Mutating a minibinder against a bacterial protein tyrosine phosphatase

The target was a bacterial protein tyrosine phosphatase, with this sequence: MKVLILCTGNSCRSQMAHGFLQALAPGYEVFSAGTHPAKEVHPFAVQVMAELQIDISKHQPRSVNQYLLEPWDLVWTVCGDAEENCPLFTGQVGKQIHLGFADPARFSGTPEEVLQGFRQVRDEIGSVCNRLINKKEAGCHLD

The starting binder was a helical design of 92 residues: NREELEDEMLEVLSFNFRKSEFKKAAKKNKKFRRLFRKFRRQVRKTRRQLIKYYVSDEEEDEKEFKKLLKLYKKTLKLKKKLKKEFKKIAAQ

The site ran from the target's acidic E83 and E84, along a strand carrying I97, H98 and L99, past F101 in a loop, to a helix bearing E124, S127, V128 and R131, with K135 just beyond. The binder met it mainly with helix 1, the following loop and helix 3. Every structure and binding effect here came from computation, and none from experiment. Each step mutated the running best, initially the starting design, and was compared with it.

1. F39→H left predicted affinity about the same. This position in the binder's helix 3 made no lasting contact with the target as either phenylalanine or histidine, so the interface had little to gain or lose. The starting design remained the running best.

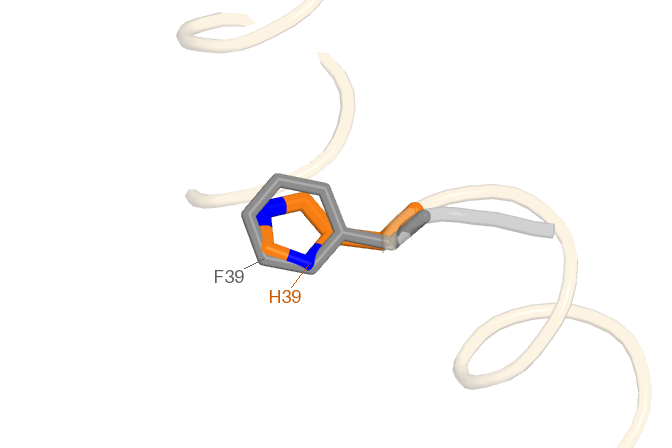
F39→H, with no target residue near enough to draw; close-ups show the old side chain in gray, the new one in orange and target residues in blue. Throughout, dashed lines are the polar contacts of just the one model drawn; the text goes by what most predictions agree on, which may be fewer bonds.

2. With S14→V, predicted affinity fell sharply. The binder's loop serine had rested against the target's I97 and H98 and hydrogen-bonded to the H98 backbone. With valine, the complex could not be modelled reliably. Valine is branched and has no hydroxyl, so the likely lesson was that this spot beside the strand suited a small, polar residue.

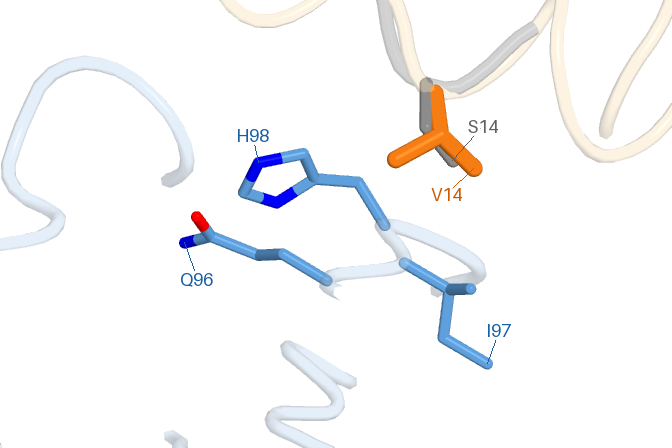
S14→V beside the target's Q96, I97 and H98.

3. L10→Y lowered predicted affinity. In helix 1, the leucine had only grazed the target's I97, L99, L132 and K135. Tyrosine pressed against I97, L99 and L132, but the binder's S14 lost its packing on I97. The larger ring may have made its contacts at a neighbor's expense, and leucine stayed.

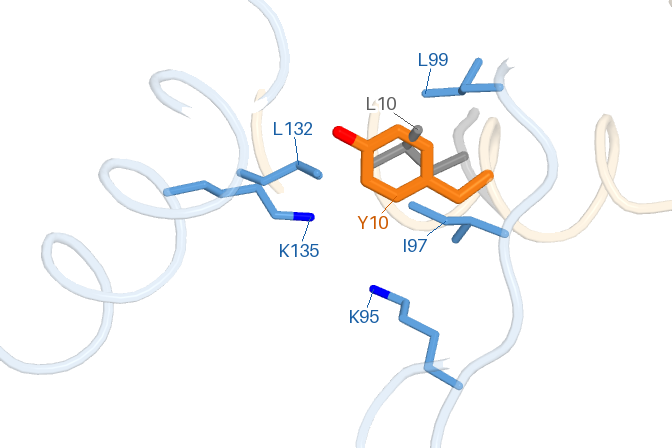
L10→Y among the target's K95, I97, L99, L132 and K135.

4. R18→S made no real difference to predicted affinity. The loop arginine had lain against the target's E84 and C86, hydrogen-bonding to their backbones. Serine gave up the packing but bonded to the backbones of E83 and E84. Backbone hydrogen bonding may therefore have mattered more here than length or charge. The mutation was not kept.

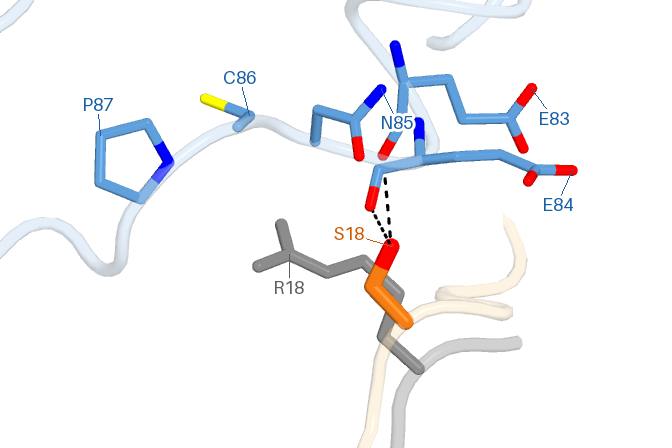
R18→S near the target's E83, E84, N85, C86 and P87.

5. D7→E/L10→E/I51→T brought a large fall in predicted affinity. The binder's D7 had formed a salt bridge with the target's K135, L10 had bordered a hydrophobic patch, and I51, in helix 3, had nestled against the target's L99, F101, E124 and V128. No dependable binding arrangement emerged for the variant. Putting charged or polar groups against greasy surfaces was a plausible cause, although no single mutation could be blamed.

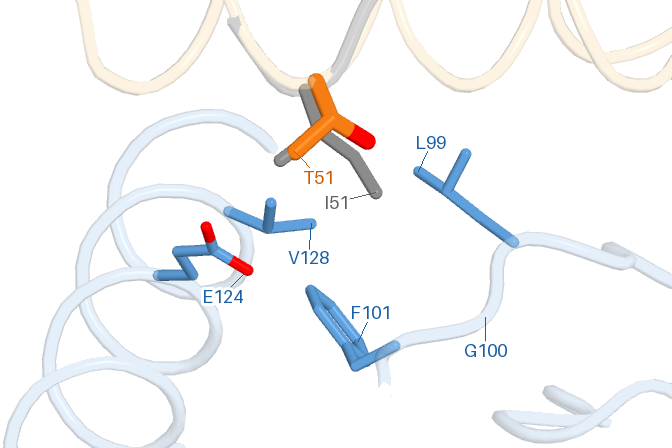
I51→T with the target's L99, F101, E124 and V128, the variant overlaid on the earlier design's pose.

6. After L13→T/F17→V/I51→L, predicted affinity held roughly level. The binder's L13 and F17 had merely brushed the target's H98 and E83, and their replacements made no stable contact. Leucine at 51 retained only the packing on the target's F101. The binder's R47 lost its hold on the H98 backbone and on L99, while its Y54 moved against L99, perhaps compensating. The running best was unchanged.

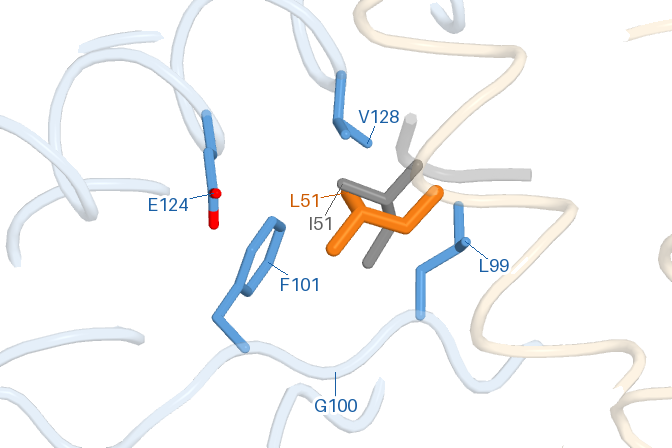
I51→L facing the target's L99, F101, E124 and V128.

7. E6→Q/D7→Q/R18→K sent predicted affinity far down. The acidic pair in helix 1 had been salt-bridged to the target's K135; now Q6 offered it a hydrogen bond and Q7 hardly reached it. K18 kept only the bond to the C86 backbone. New contacts from the binder's K19 to the target's L88, and from K23 to E84, did not make up the difference. Since position 18 had tolerated serine, the lost negative charges were the likelier cause, though this was not isolated.

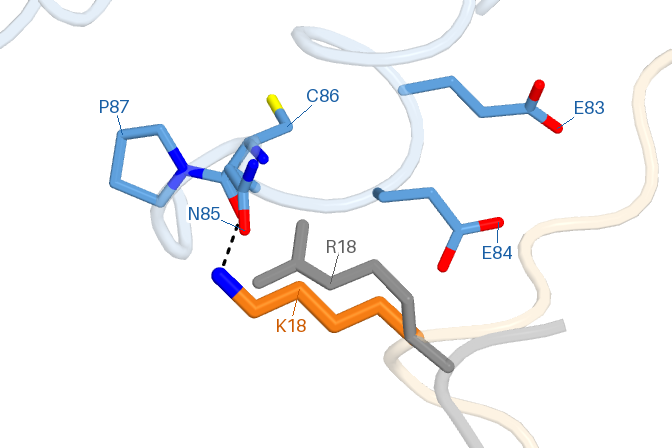
R18→K next to the target's E83, E84, N85, C86 and P87.

8. With V55→A, predicted affinity rose. The valine in helix 3 had leaned on the target's E124 and S127, whereas alanine just skimmed S127. Less contact did better, possibly because a branched hydrophobic group fitted poorly against those polar residues, or because alanine favors a helix. This variant became the running best.

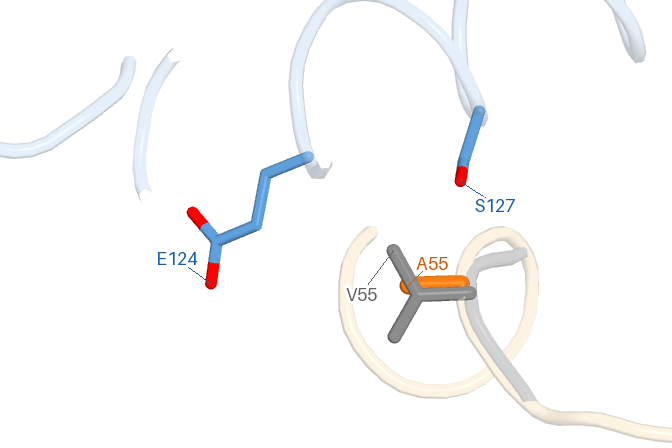
V55→A opposite the target's E124 and S127.

9. L10→F caused predicted affinity to fall steeply. Phenylalanine packed against the target's I97, L132 and K135, which leucine had touched only lightly. As with tyrosine, an aromatic ring added contact and fared worse, suggesting that space here was limited. The contacts alone did not explain the size of the loss.

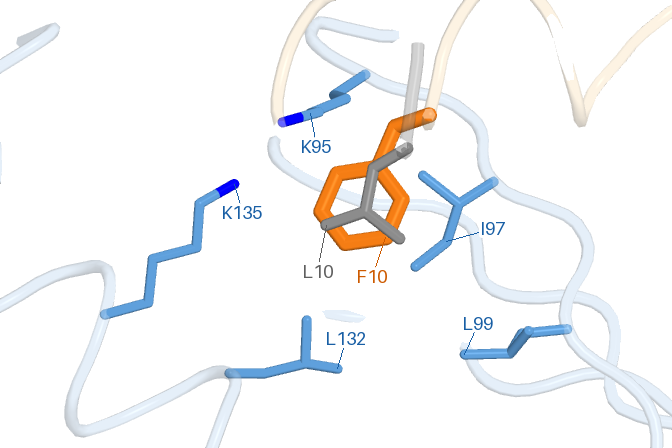
L10→F among the target's K95, I97, L99, L132 and K135.

10. For R40→N/L50→W/I51→V, all in helix 3, predicted affinity fell a long way. Position 40 lost what was by then a faint contact with the target's E84. Tryptophan sat on L99 as leucine had, and the shorter V51 no longer reached V128. The binder's R47 let go of H98 and L99, and R18 lost its bond to the E84 backbone. Meanwhile its D7 paired with the target's K95, and L10 and Y54 settled on L99. The bulkier 50 and smaller 51 may have shifted the helix, but their effects could not be separated.

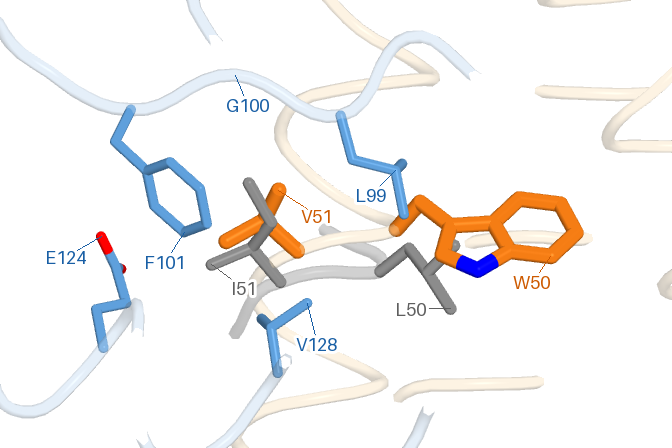
I51→V and L50→W with the target's L99, F101, E124 and V128.

11. I51→H produced a severe fall in predicted affinity. Isoleucine had filled the largely hydrophobic patch formed by the target's L99, F101, E124 and V128, and with histidine no trustworthy placement of the binder was found. This mutation came alone, so it showed directly that the position was sensitive. A flat, polar ring was probably a poor substitute for an aliphatic side chain.

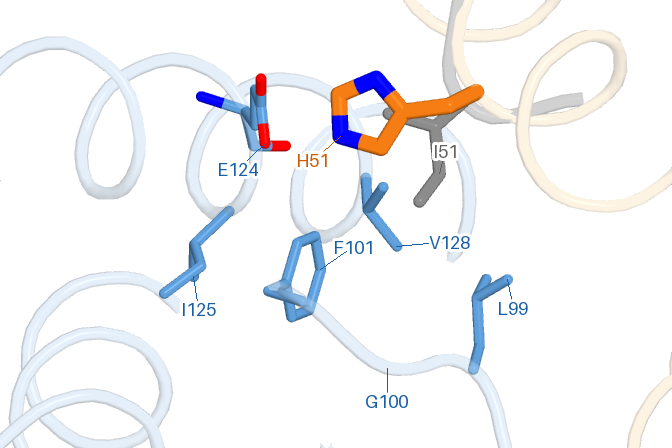
I51→H amid the target's L99, F101, E124, I125 and V128.

12. Under S14→F/R47→H/I51→M, predicted affinity fell heavily. The binder's S14 and R47 had each hydrogen-bonded to the target's H98 backbone. R47 had also formed a salt bridge with E83 and lain along H98 and L99, with I51 in the patch next door. The variant's position on the target was too uncertain to interpret. Phenylalanine lacks serine's hydroxyl, and histidine lacks arginine's reach and reliable charge, but the blame could not be divided among the mutations.

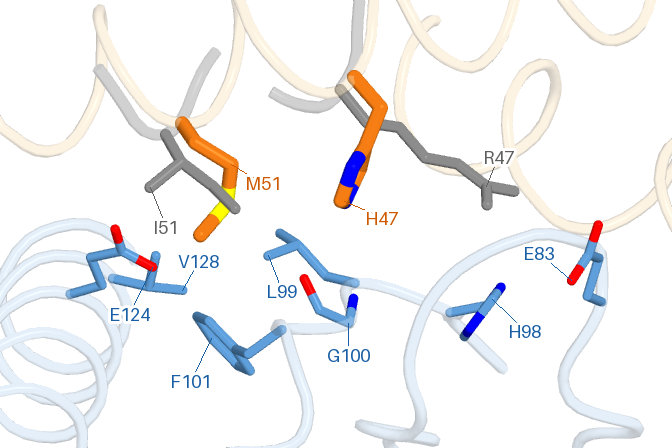
I51→M and R47→H with the target's E83, H98, L99, F101, E124 and V128.

13. L10→I scarcely moved predicted affinity. Isoleucine packed on the target's I97, while the binder's I51 lost contact with L99 and its Y54 lost a hydrogen bond to K135. Position 10 apparently accepted an aliphatic residue of leucine's size more readily than a ring. Leucine was retained.

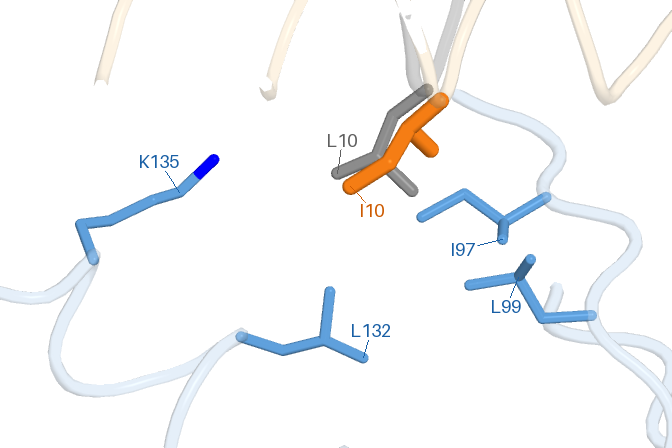
L10→I near the target's I97, L99, L132 and K135.

14. E6→R drove predicted affinity steeply down. The glutamate had been salt-bridged to the target's K135, and the arginine variant gave no credible model of the complex. Reversing the charge near K135 and R131 presumably turned attraction into repulsion, in keeping with the loss in step 7, where this acid had been neutralized.

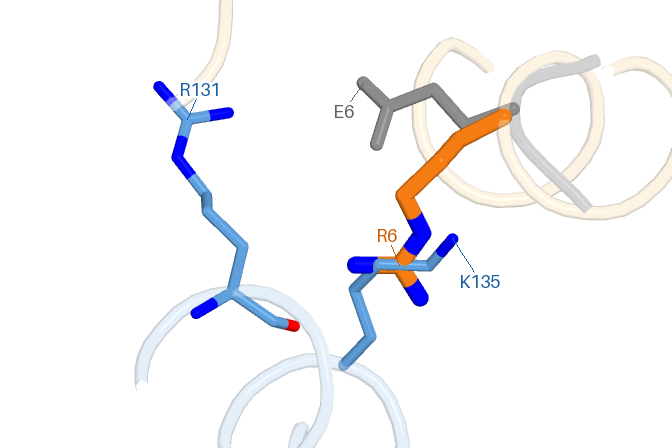
E6→R by the target's R131 and K135, the variant overlaid on the earlier design's pose.

15. With E3→R, predicted affinity stayed much as it was. Near the start of helix 1, the glutamate had only glanced off the target's K135 and A138. Arginine rested on A138, and the binder's Y54 lost its hydrogen bond to K135. The same charge reversal as at position 6 was tolerated here, probably because E3 had no salt bridge to lose. It was not carried forward.

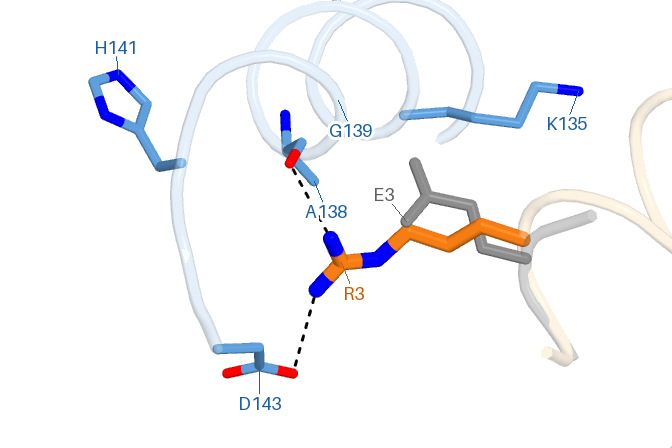
E3→R near the target's K135, A138, G139, H141 and D143.

16. Y53→V/Y54→F/S56→A, around the end of helix 3, raised predicted affinity. Positions 53 and 56 lost their slight contact with the target's R131. F54 kept the ring against V128 and R131 but, lacking a hydroxyl, dropped the hydrogen bond to K135. The binder's L50 left L99, and its D61 left R131. That arginine instead formed salt bridges with the binder's E6 and D7 and a hydrogen bond with the E3 backbone. Its new partnership with helix 1 may have explained the gain, though no one mutation could be credited. This became the running best.

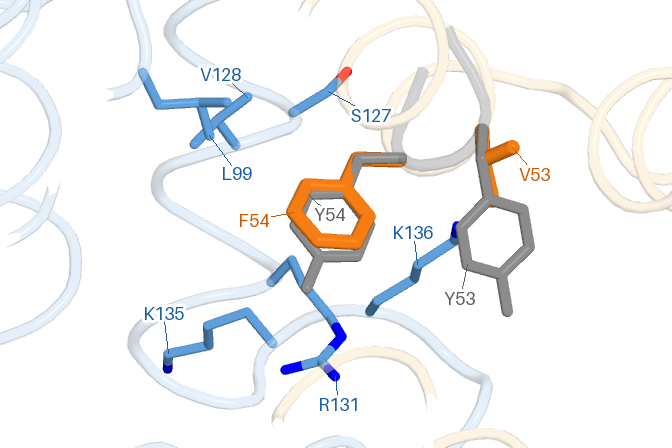
Y54→F and Y53→V with the target's L99, S127, V128, R131, K135 and K136.

17. E11→D left predicted affinity essentially unchanged. The glutamate in helix 1 had no consistent partner, and aspartate only brushed the target's K95, while the binder's E3 came to rest on K136. The swap conserved the charge at a peripheral position, and it was not kept.

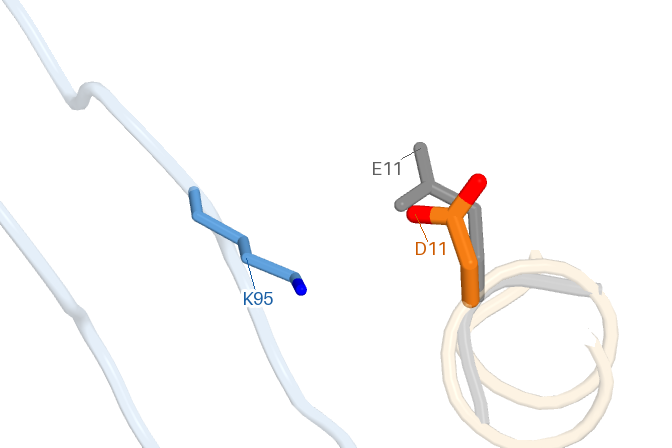
E11→D beside the target's K95.

The best design overall came from step 16 and carried Y53→V/Y54→F/V55→A/S56→A. It had higher predicted affinity than the start and a confidently modelled interface. Its sequence was: NREELEDEMLEVLSFNFRKSEFKKAAKKNKKFRRLFRKFRRQVRKTRRQLIKVFAADEEEDEKEFKKLLKLYKKTLKLKKKLKKEFKKIAAQ

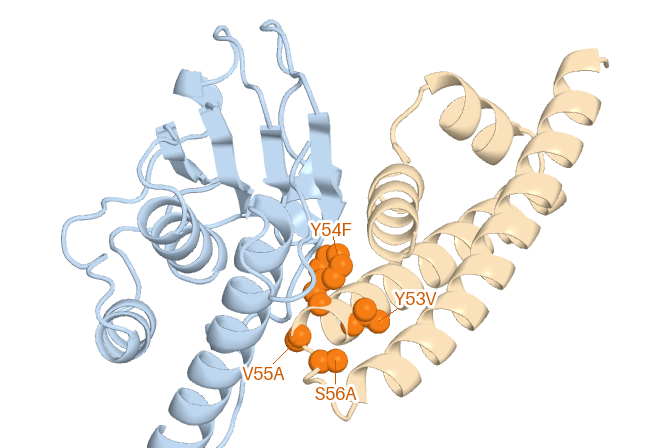
The whole final complex, with the target in pale blue, the binder in pale orange and side chains that differ from the start as orange spheres.

So what did this target want from a binder? The predictions favored a hydrophobic center, with isoleucine at binder position 51 against the target's L99, F101 and V128, an aromatic ring at 54 against V128 and R131, and leucine or isoleucine at 10 beside I97. They favored a small serine at 14, bonded to the H98 backbone, and alanine over valine at 55.

Around that center, the best model matched charges and hydrogen bonds. The binder's E6 and D7 faced the target's R131, although D7 also lay near the like-charged D143. The binder's R47 paired with the target's E83 and the H98 backbone, R44 with E84, and R48 with E124, though 44 and 48 were never varied. R18 bonded to the backbone around E84, as serine could too. The predictions argued against aromatic rings at 10, valine at 14, histidine at 51 and a positive charge at 6, and more contact was no guarantee of higher predicted affinity.